Review of minibinder variants against a Hint domain-containing protein from Shimia

Target sequence: MSLATNEQLPLDEFPDADCAEGNEFTGVWTIPGFLGKTKVMTSFGNLPIEALRLRDPVKTRSGHFRKVAWVDQLSLDRDFTFDVPDALPVQIGRGTLGPNFPLTDVCMSPEQIILPTKHGGKPVLARDLVGRPRIIRPFPRTFTYYLFHCGQPEDVLVDGMWCQTSP

Starting binder sequence: MIVIIIQKSFIEGKYKVRIVDDGDVETFTATEEELEELIEEIPIKLYYAKSANGHYFVFVIPNKDEEEEE

Structure prediction before any mutation:
Amino acid sequence: MSLATNEQLPLDEFPDADCAEGNEFTGVWTIPGFLGKTKVMTSFGNLPIEALRLRDPVKTRSGHFRKVAWVDQLSLDRDFTFDVPDALPVQIGRGTLGPNFPLTDVCMSPEQIILPTKHGGKPVLARDLVGRPRIIRPFPRTFTYYLFHCGQPEDVLVDGMWCQTSP
Amino acid sequence: MIVIIIQKSFIEGKYKVRIVDDGDVETFTATEEELEELIEEIPIKLYYAKSANGHYFVFVIPNKDEEEEE
């Protein structure tokens, strides 16, 4: 199964990162992450990423559950995102990548690497999906990116999507 | 505008630094001492963000008016 994506989006019609998505990302923002209600599959079932703790066993694409080795969170507001619009999240609407895929709307950093099919597929940045129907850039007043990794590169299951984590 | 992203490495005492200055990108690894020297050279900082556990620091430096530290 492949997704047919039209890569011919209008350029330069939208000067801000809100409107100018992938072709105008300046490289100033490189931090991945997810908003806190995003679900991560663990041996205990789906947990919101904001509730993930050190040593929680997360499901990985390699077939092993791996313990969380590192967690952090980064809160941003409009004063910051006015200066650095690259940092604004990408909202991937429920079912935009296939039936029930993702299972719910998911908000993540534009620099978050995801595997865009249920079988994985070629890794893409979330920002590269902006412009598809119901894949948009919200402009919240405040938001927090949650980050974790398992001490080594892993693909973790986030709301039905494989997402890359690494130290 | 200059944006500096500093990531604390999983290796103790090492930091990954990314500086973007009007599209010019510089990435390097710094020790704690080198990082402190870098931060002292930053001019007026109008805005920054810091992650809760200290693994990320972000500085935003406007390059319109000031080229000097305060």

Nothing here is measured in a lab: every structure and every outcome is a computed prediction.

1. The model says N53->K greatly weakens the interface. The binder's loop residue N53 hydrogen bonds to the backbone of target V71. Lysine keeps a backbone bond to target D72 but loses the one to V71, suggesting that a short amide fits here better than a long, charged chain.

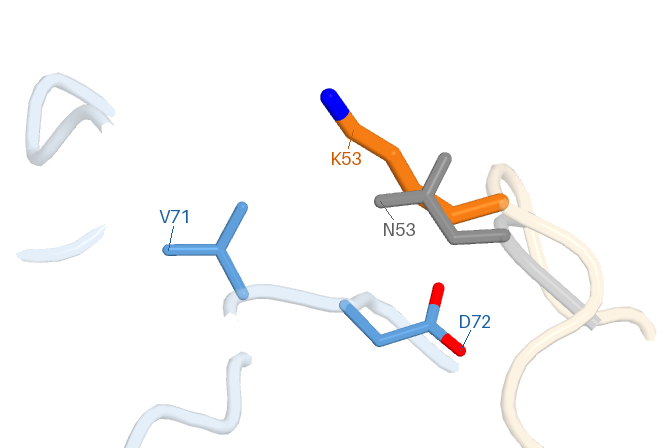
N53->K beside target V71 and D72, with the old side chain gray, the new one orange and target residues blue. Throughout, dashed lines are the polar contacts of just the one model drawn; a bond that most other predictions lack is treated as absent in the text.

2. With Y47->F, K50->Q, H55->Q and Y56->F, the predicted grip loosens. Binder position 47 loses its hydrogen bond to target D77, position 55 loses its side-chain bonds to target W70 and D72, and position 56 leaves W70. The lost polar contacts may matter, but no substitution is isolated.

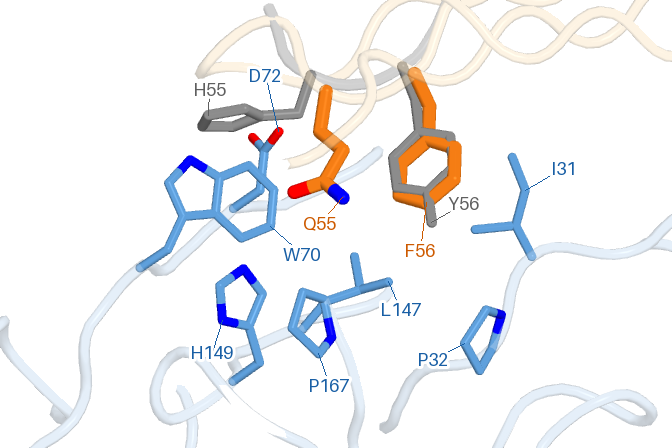
H55->Q and Y56->F near target I31, W70, D72 and L147.

3. For G54->P, the computed verdict is a large loss. Binder G54 only grazes target D72, yet with proline the model cannot place the binder reliably. Proline's rigid ring probably distorts a loop whose neighboring residues bond to D72.

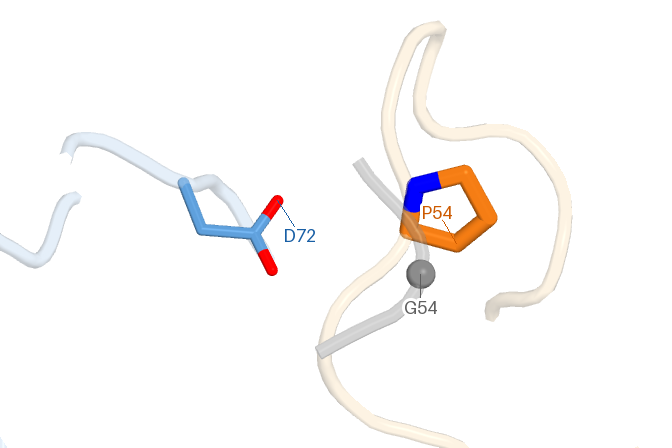
G54->P beside target D72.

4. The A52->H variant's predicted binding parallels the working design, and the substitution is not kept. Both residues lie against target Q73 and bond to it and to target D72 through their backbone, which may explain why a larger side chain is tolerated.

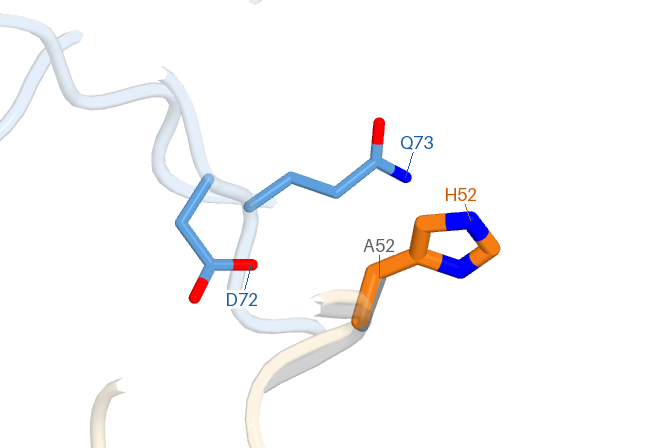
A52->H beside target D72 and Q73.

5. The model says A52->S weakens the interface. Serine retains the same contacts with target D72 and Q73 as alanine and histidine, so the contacts do not explain the loss.

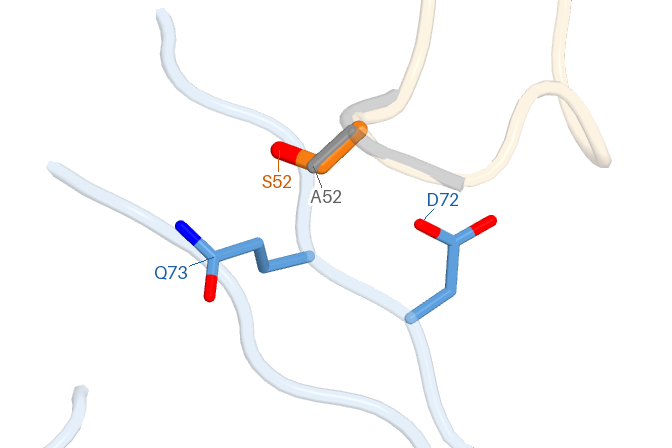
A52->S beside target D72 and Q73.

6. With Y56->R, the predicted grip loosens sharply. On its strand, binder Y56 rests against target I31, W70 and L147, while the arginine variant has no dependable placement. This hydrophobic patch probably suits an aromatic ring better than a flexible, charged chain.

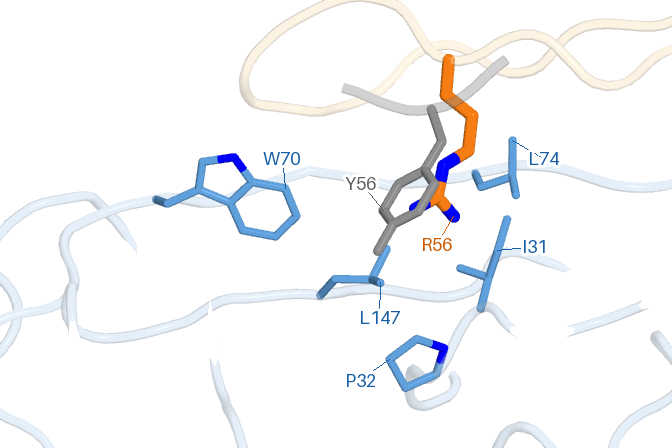
Y56->R, overlaid on the earlier design's pose, near target I31, W70 and L147.

7. For F10->Y, S51->G, A52->D and V58->L, the computed verdict is a large loss. Binder Y10 adds contacts with target W70 and G151, D52 adds a hydrogen bond to target Q73, and L58 reaches target L74. However, G51 loses serine's bond to target D72, a plausible but unisolated cause.

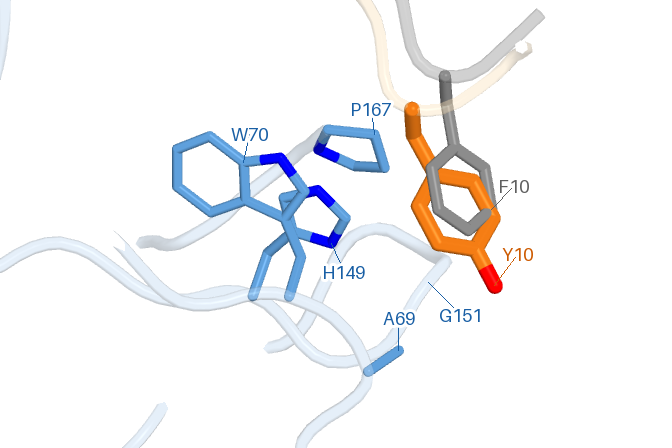
F10->Y near target W70, H149 and G151.

8. With V3->F, A49->S, K50->F and A52->G, predicted binding falls far below the working design, and the binder's position becomes uncertain. Binder V3 and A49 normally make small nonpolar contacts with target V28 and F80, respectively. Bulk or polarity could disturb these, as could extra loop flexibility from glycine.

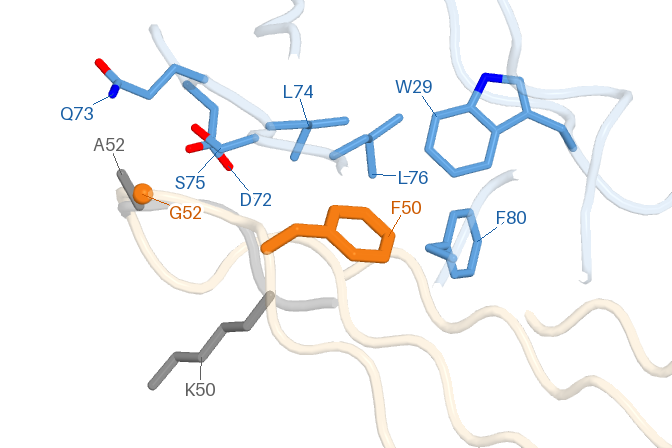
K50->F and A52->G near target D72, Q73, L74 and F80.

9. The model says V3->Q, Q7->A, S51->A and Y56->H greatly weaken the interface, leaving no reliable arrangement. Alanine lacks the hydroxyl that binder S51 offers target D72, and positions 3 and 56 become more polar opposite hydrophobic target residues. Either could contribute.

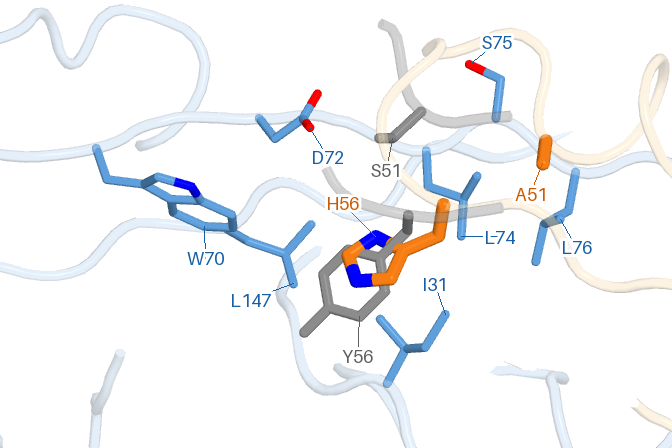
Y56->H and S51->A, overlaid on the earlier design's pose, near target I31, W70, D72 and L74.

10. With I5->T, R18->Y, S51->M and A52->S, the predicted grip loosens sharply and the model settles on no clear complex. At stake are binder I5's packing against target W29 and I31, R18's bond to the backbone of target G27, and S51's bond to target D72. A52->S is already unfavorable alone.

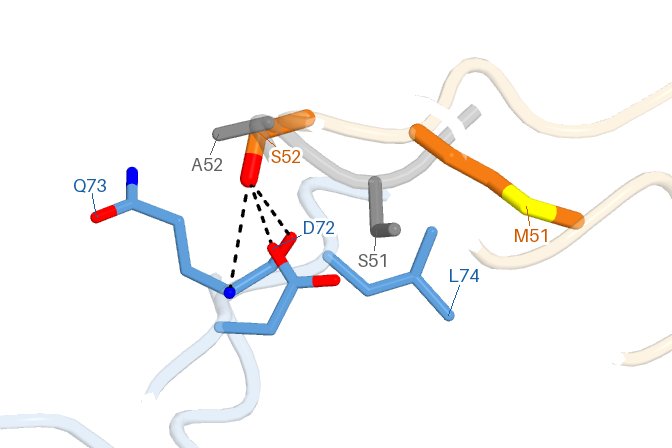
A52->S and S51->M beside target D72, Q73 and L74.

11. For S51->Y, the computed verdict is a large loss, without a trustworthy placement. Binder S51 bonds to target D72 while nestling against target L74, and tyrosine is probably too large to do the same. Glycine, alanine and methionine also appear only in losing variants, so small size and a hydroxyl may both matter.

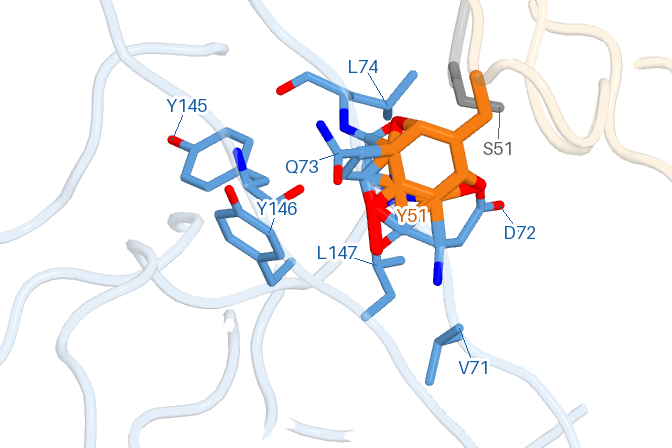
S51->Y near target D72, Q73 and L74.

12. The V20->Y variant's predicted binding outperforms the working design, which it now replaces. On the binder's second strand, valine touches only target V28, while tyrosine also covers T26 and G27. The broader contact with this target loop plausibly supplies the gain.

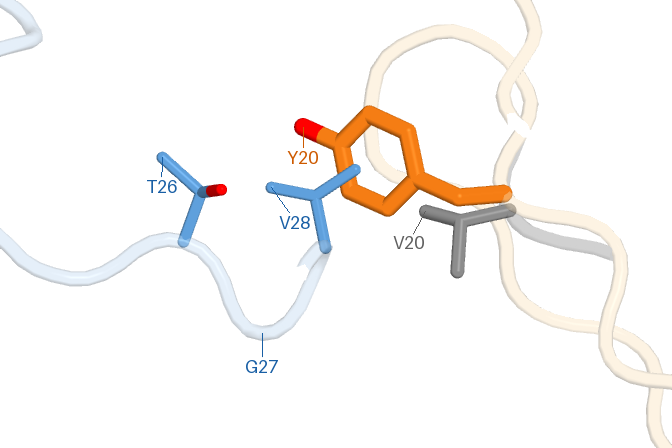
V20->Y beside target T26, G27 and V28.

13. The model says V25->I leaves the interface about as strong, and the substitution is not kept. Binder V25 has no consistent target contact and isoleucine merely brushes target G27, as befits a peripheral position.

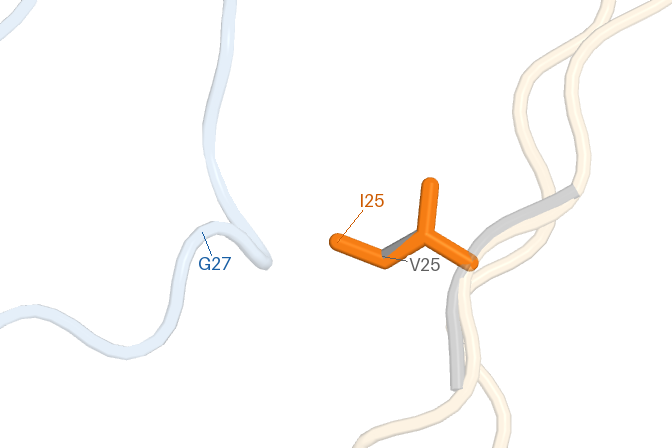
V25->I beside target G27.

14. With I11->L, Y20->D, V25->I and H55->N, the predicted grip tightens, and all four enter the working design. Binder N55 keeps histidine's packing against target W70 and D72 and forms a side-chain hydrogen bond to D72 that H55 lacks in the preceding design. D20 touches only target V28, while L11 and I25 make no lasting contact. The amide is a plausible source of the gain, but is not tested alone.

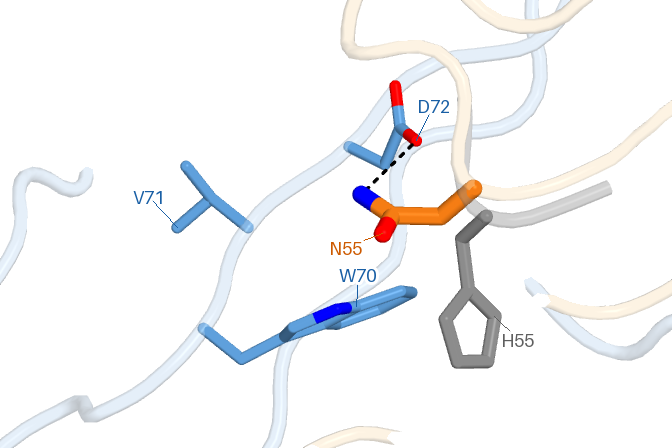
H55->N beside target W70, V71 and D72.

15. For D20->E, A49->R, N53->L and Y56->A, the computed verdict is a large loss. Binder R49 gains a salt bridge with target D77, and E20 still touches target V28. However, L53 cannot make the bond to target V71, and A56 gives up most of the packing on target I31 and W70. These losses likely outweigh the salt bridge, in keeping with variants 1 and 6.

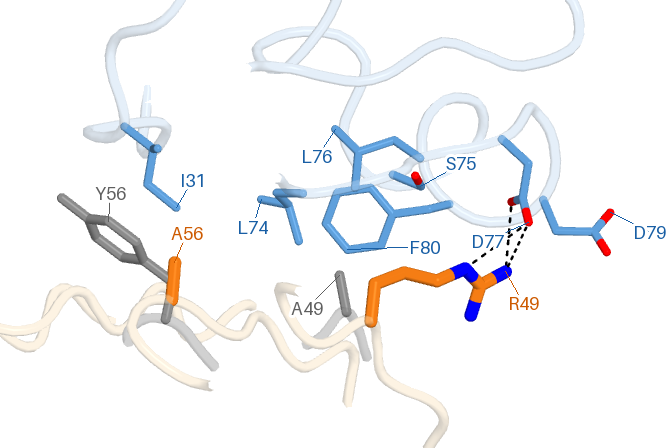
A49->R and Y56->A near target I31, L76, D77 and F80.

16. The F10->W variant's predicted binding matches the working design, so F10 stays. In the working design, this binder loop residue meets target W70, H149, G151 and P167. Tryptophan trades P167 for A69, apparently an even exchange.

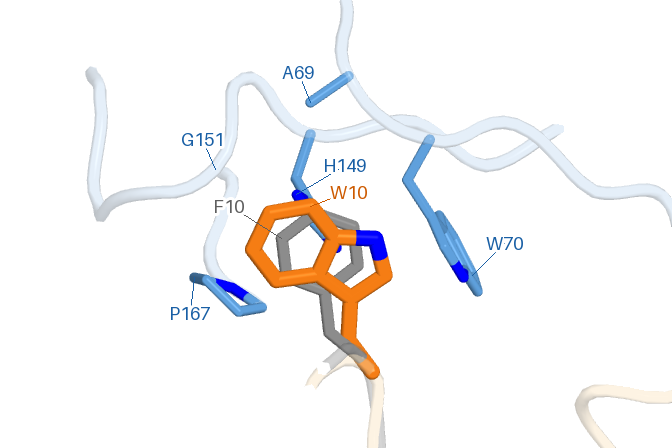
F10->W among target A69, W70, H149, G151 and P167.

17. The model says Q7->V, R18->N, D20->Y and N55->V greatly weaken the interface, and it finds no convincing placement. Valine cannot form binder N55's side-chain bond to target D72, and asparagine may be too short to reach target G27 as R18 does. Y20 helps in variant 12, making it a less likely culprit.

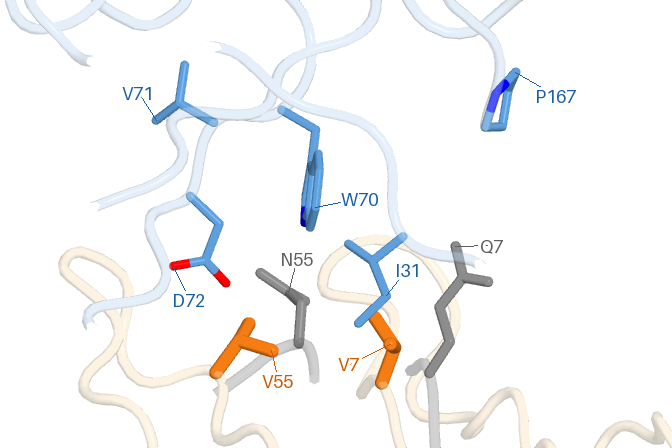
N55->V and Q7->V near target W70, D72 and P167.

18. With D20->V, E41->K, L46->S and N55->H, the predicted grip loosens sharply. Binder V20 still touches target V28 and H55 bonds to target W70 and D72, though F10 loses W70. Positions 41 and 46 have no regular target contact, so the interface explains little. Serine at strand position 46 might unsettle the binder's fold.

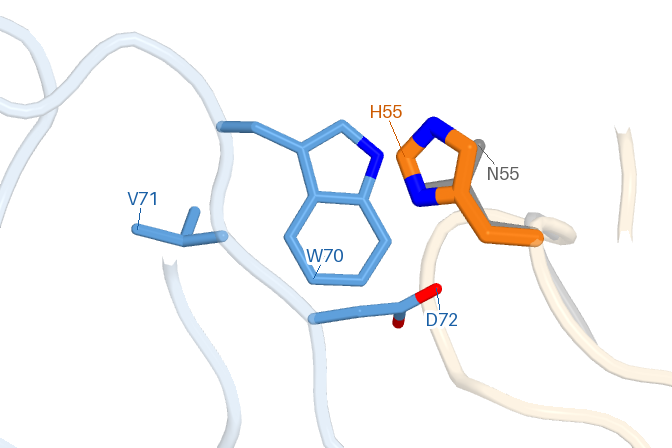
N55->H beside target W70, V71 and D72.

The best design is variant 14, which differs from the start by I11->L, V20->D, V25->I and H55->N. Its predicted binding is far better than the starting design's, and its interface is modelled with confidence.

Final binder sequence: MIVIIIQKSFLEGKYKVRIDDDGDIETFTATEEELEELIEEIPIKLYYAKSANGNYFVFVIPNKDEEEEE

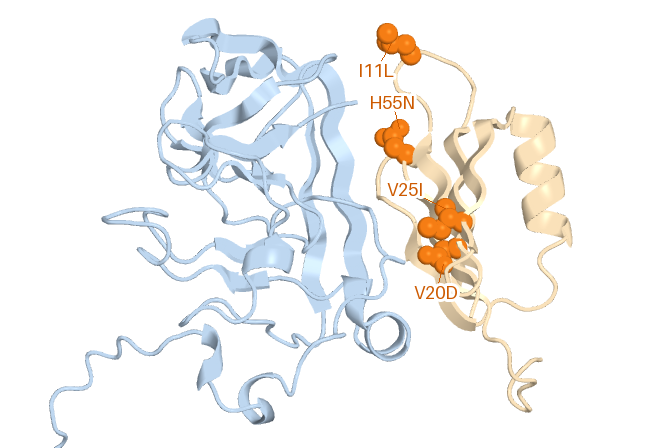
The final complex, with the target pale blue, the binder pale orange and side chains that differ from the start as orange spheres.

The predictions favor a binder whose loop at positions 51 to 55 hydrogen bonds to the target strand from V71 to Q73, centered on D72. They favor a small hydroxyl at binder position 51, alanine or histidine at 52, a short amide at 53, glycine at 54 and, less certainly, asparagine at 55.

Around that loop, the favored designs cover hydrophobic target surface. Binder Y56 meets target I31 and W70, and phenylalanine or tryptophan at 10 meets target W70 and H149. Binder V3, I5, A49, V58 and V60 lie against target V28, W29, I31, F80 and V84, while R18 bonds to target G27, though none of these is varied alone. Binder position 20 is more permissive: tyrosine improves on valine, and the best design has aspartate.

The predictions disfavor bulk at binder position 51, serine at 52, lysine at 53, proline at 54 and arginine at 56. Variants that gain contacts elsewhere while giving up the loop's hydrogen bonds also fare poorly.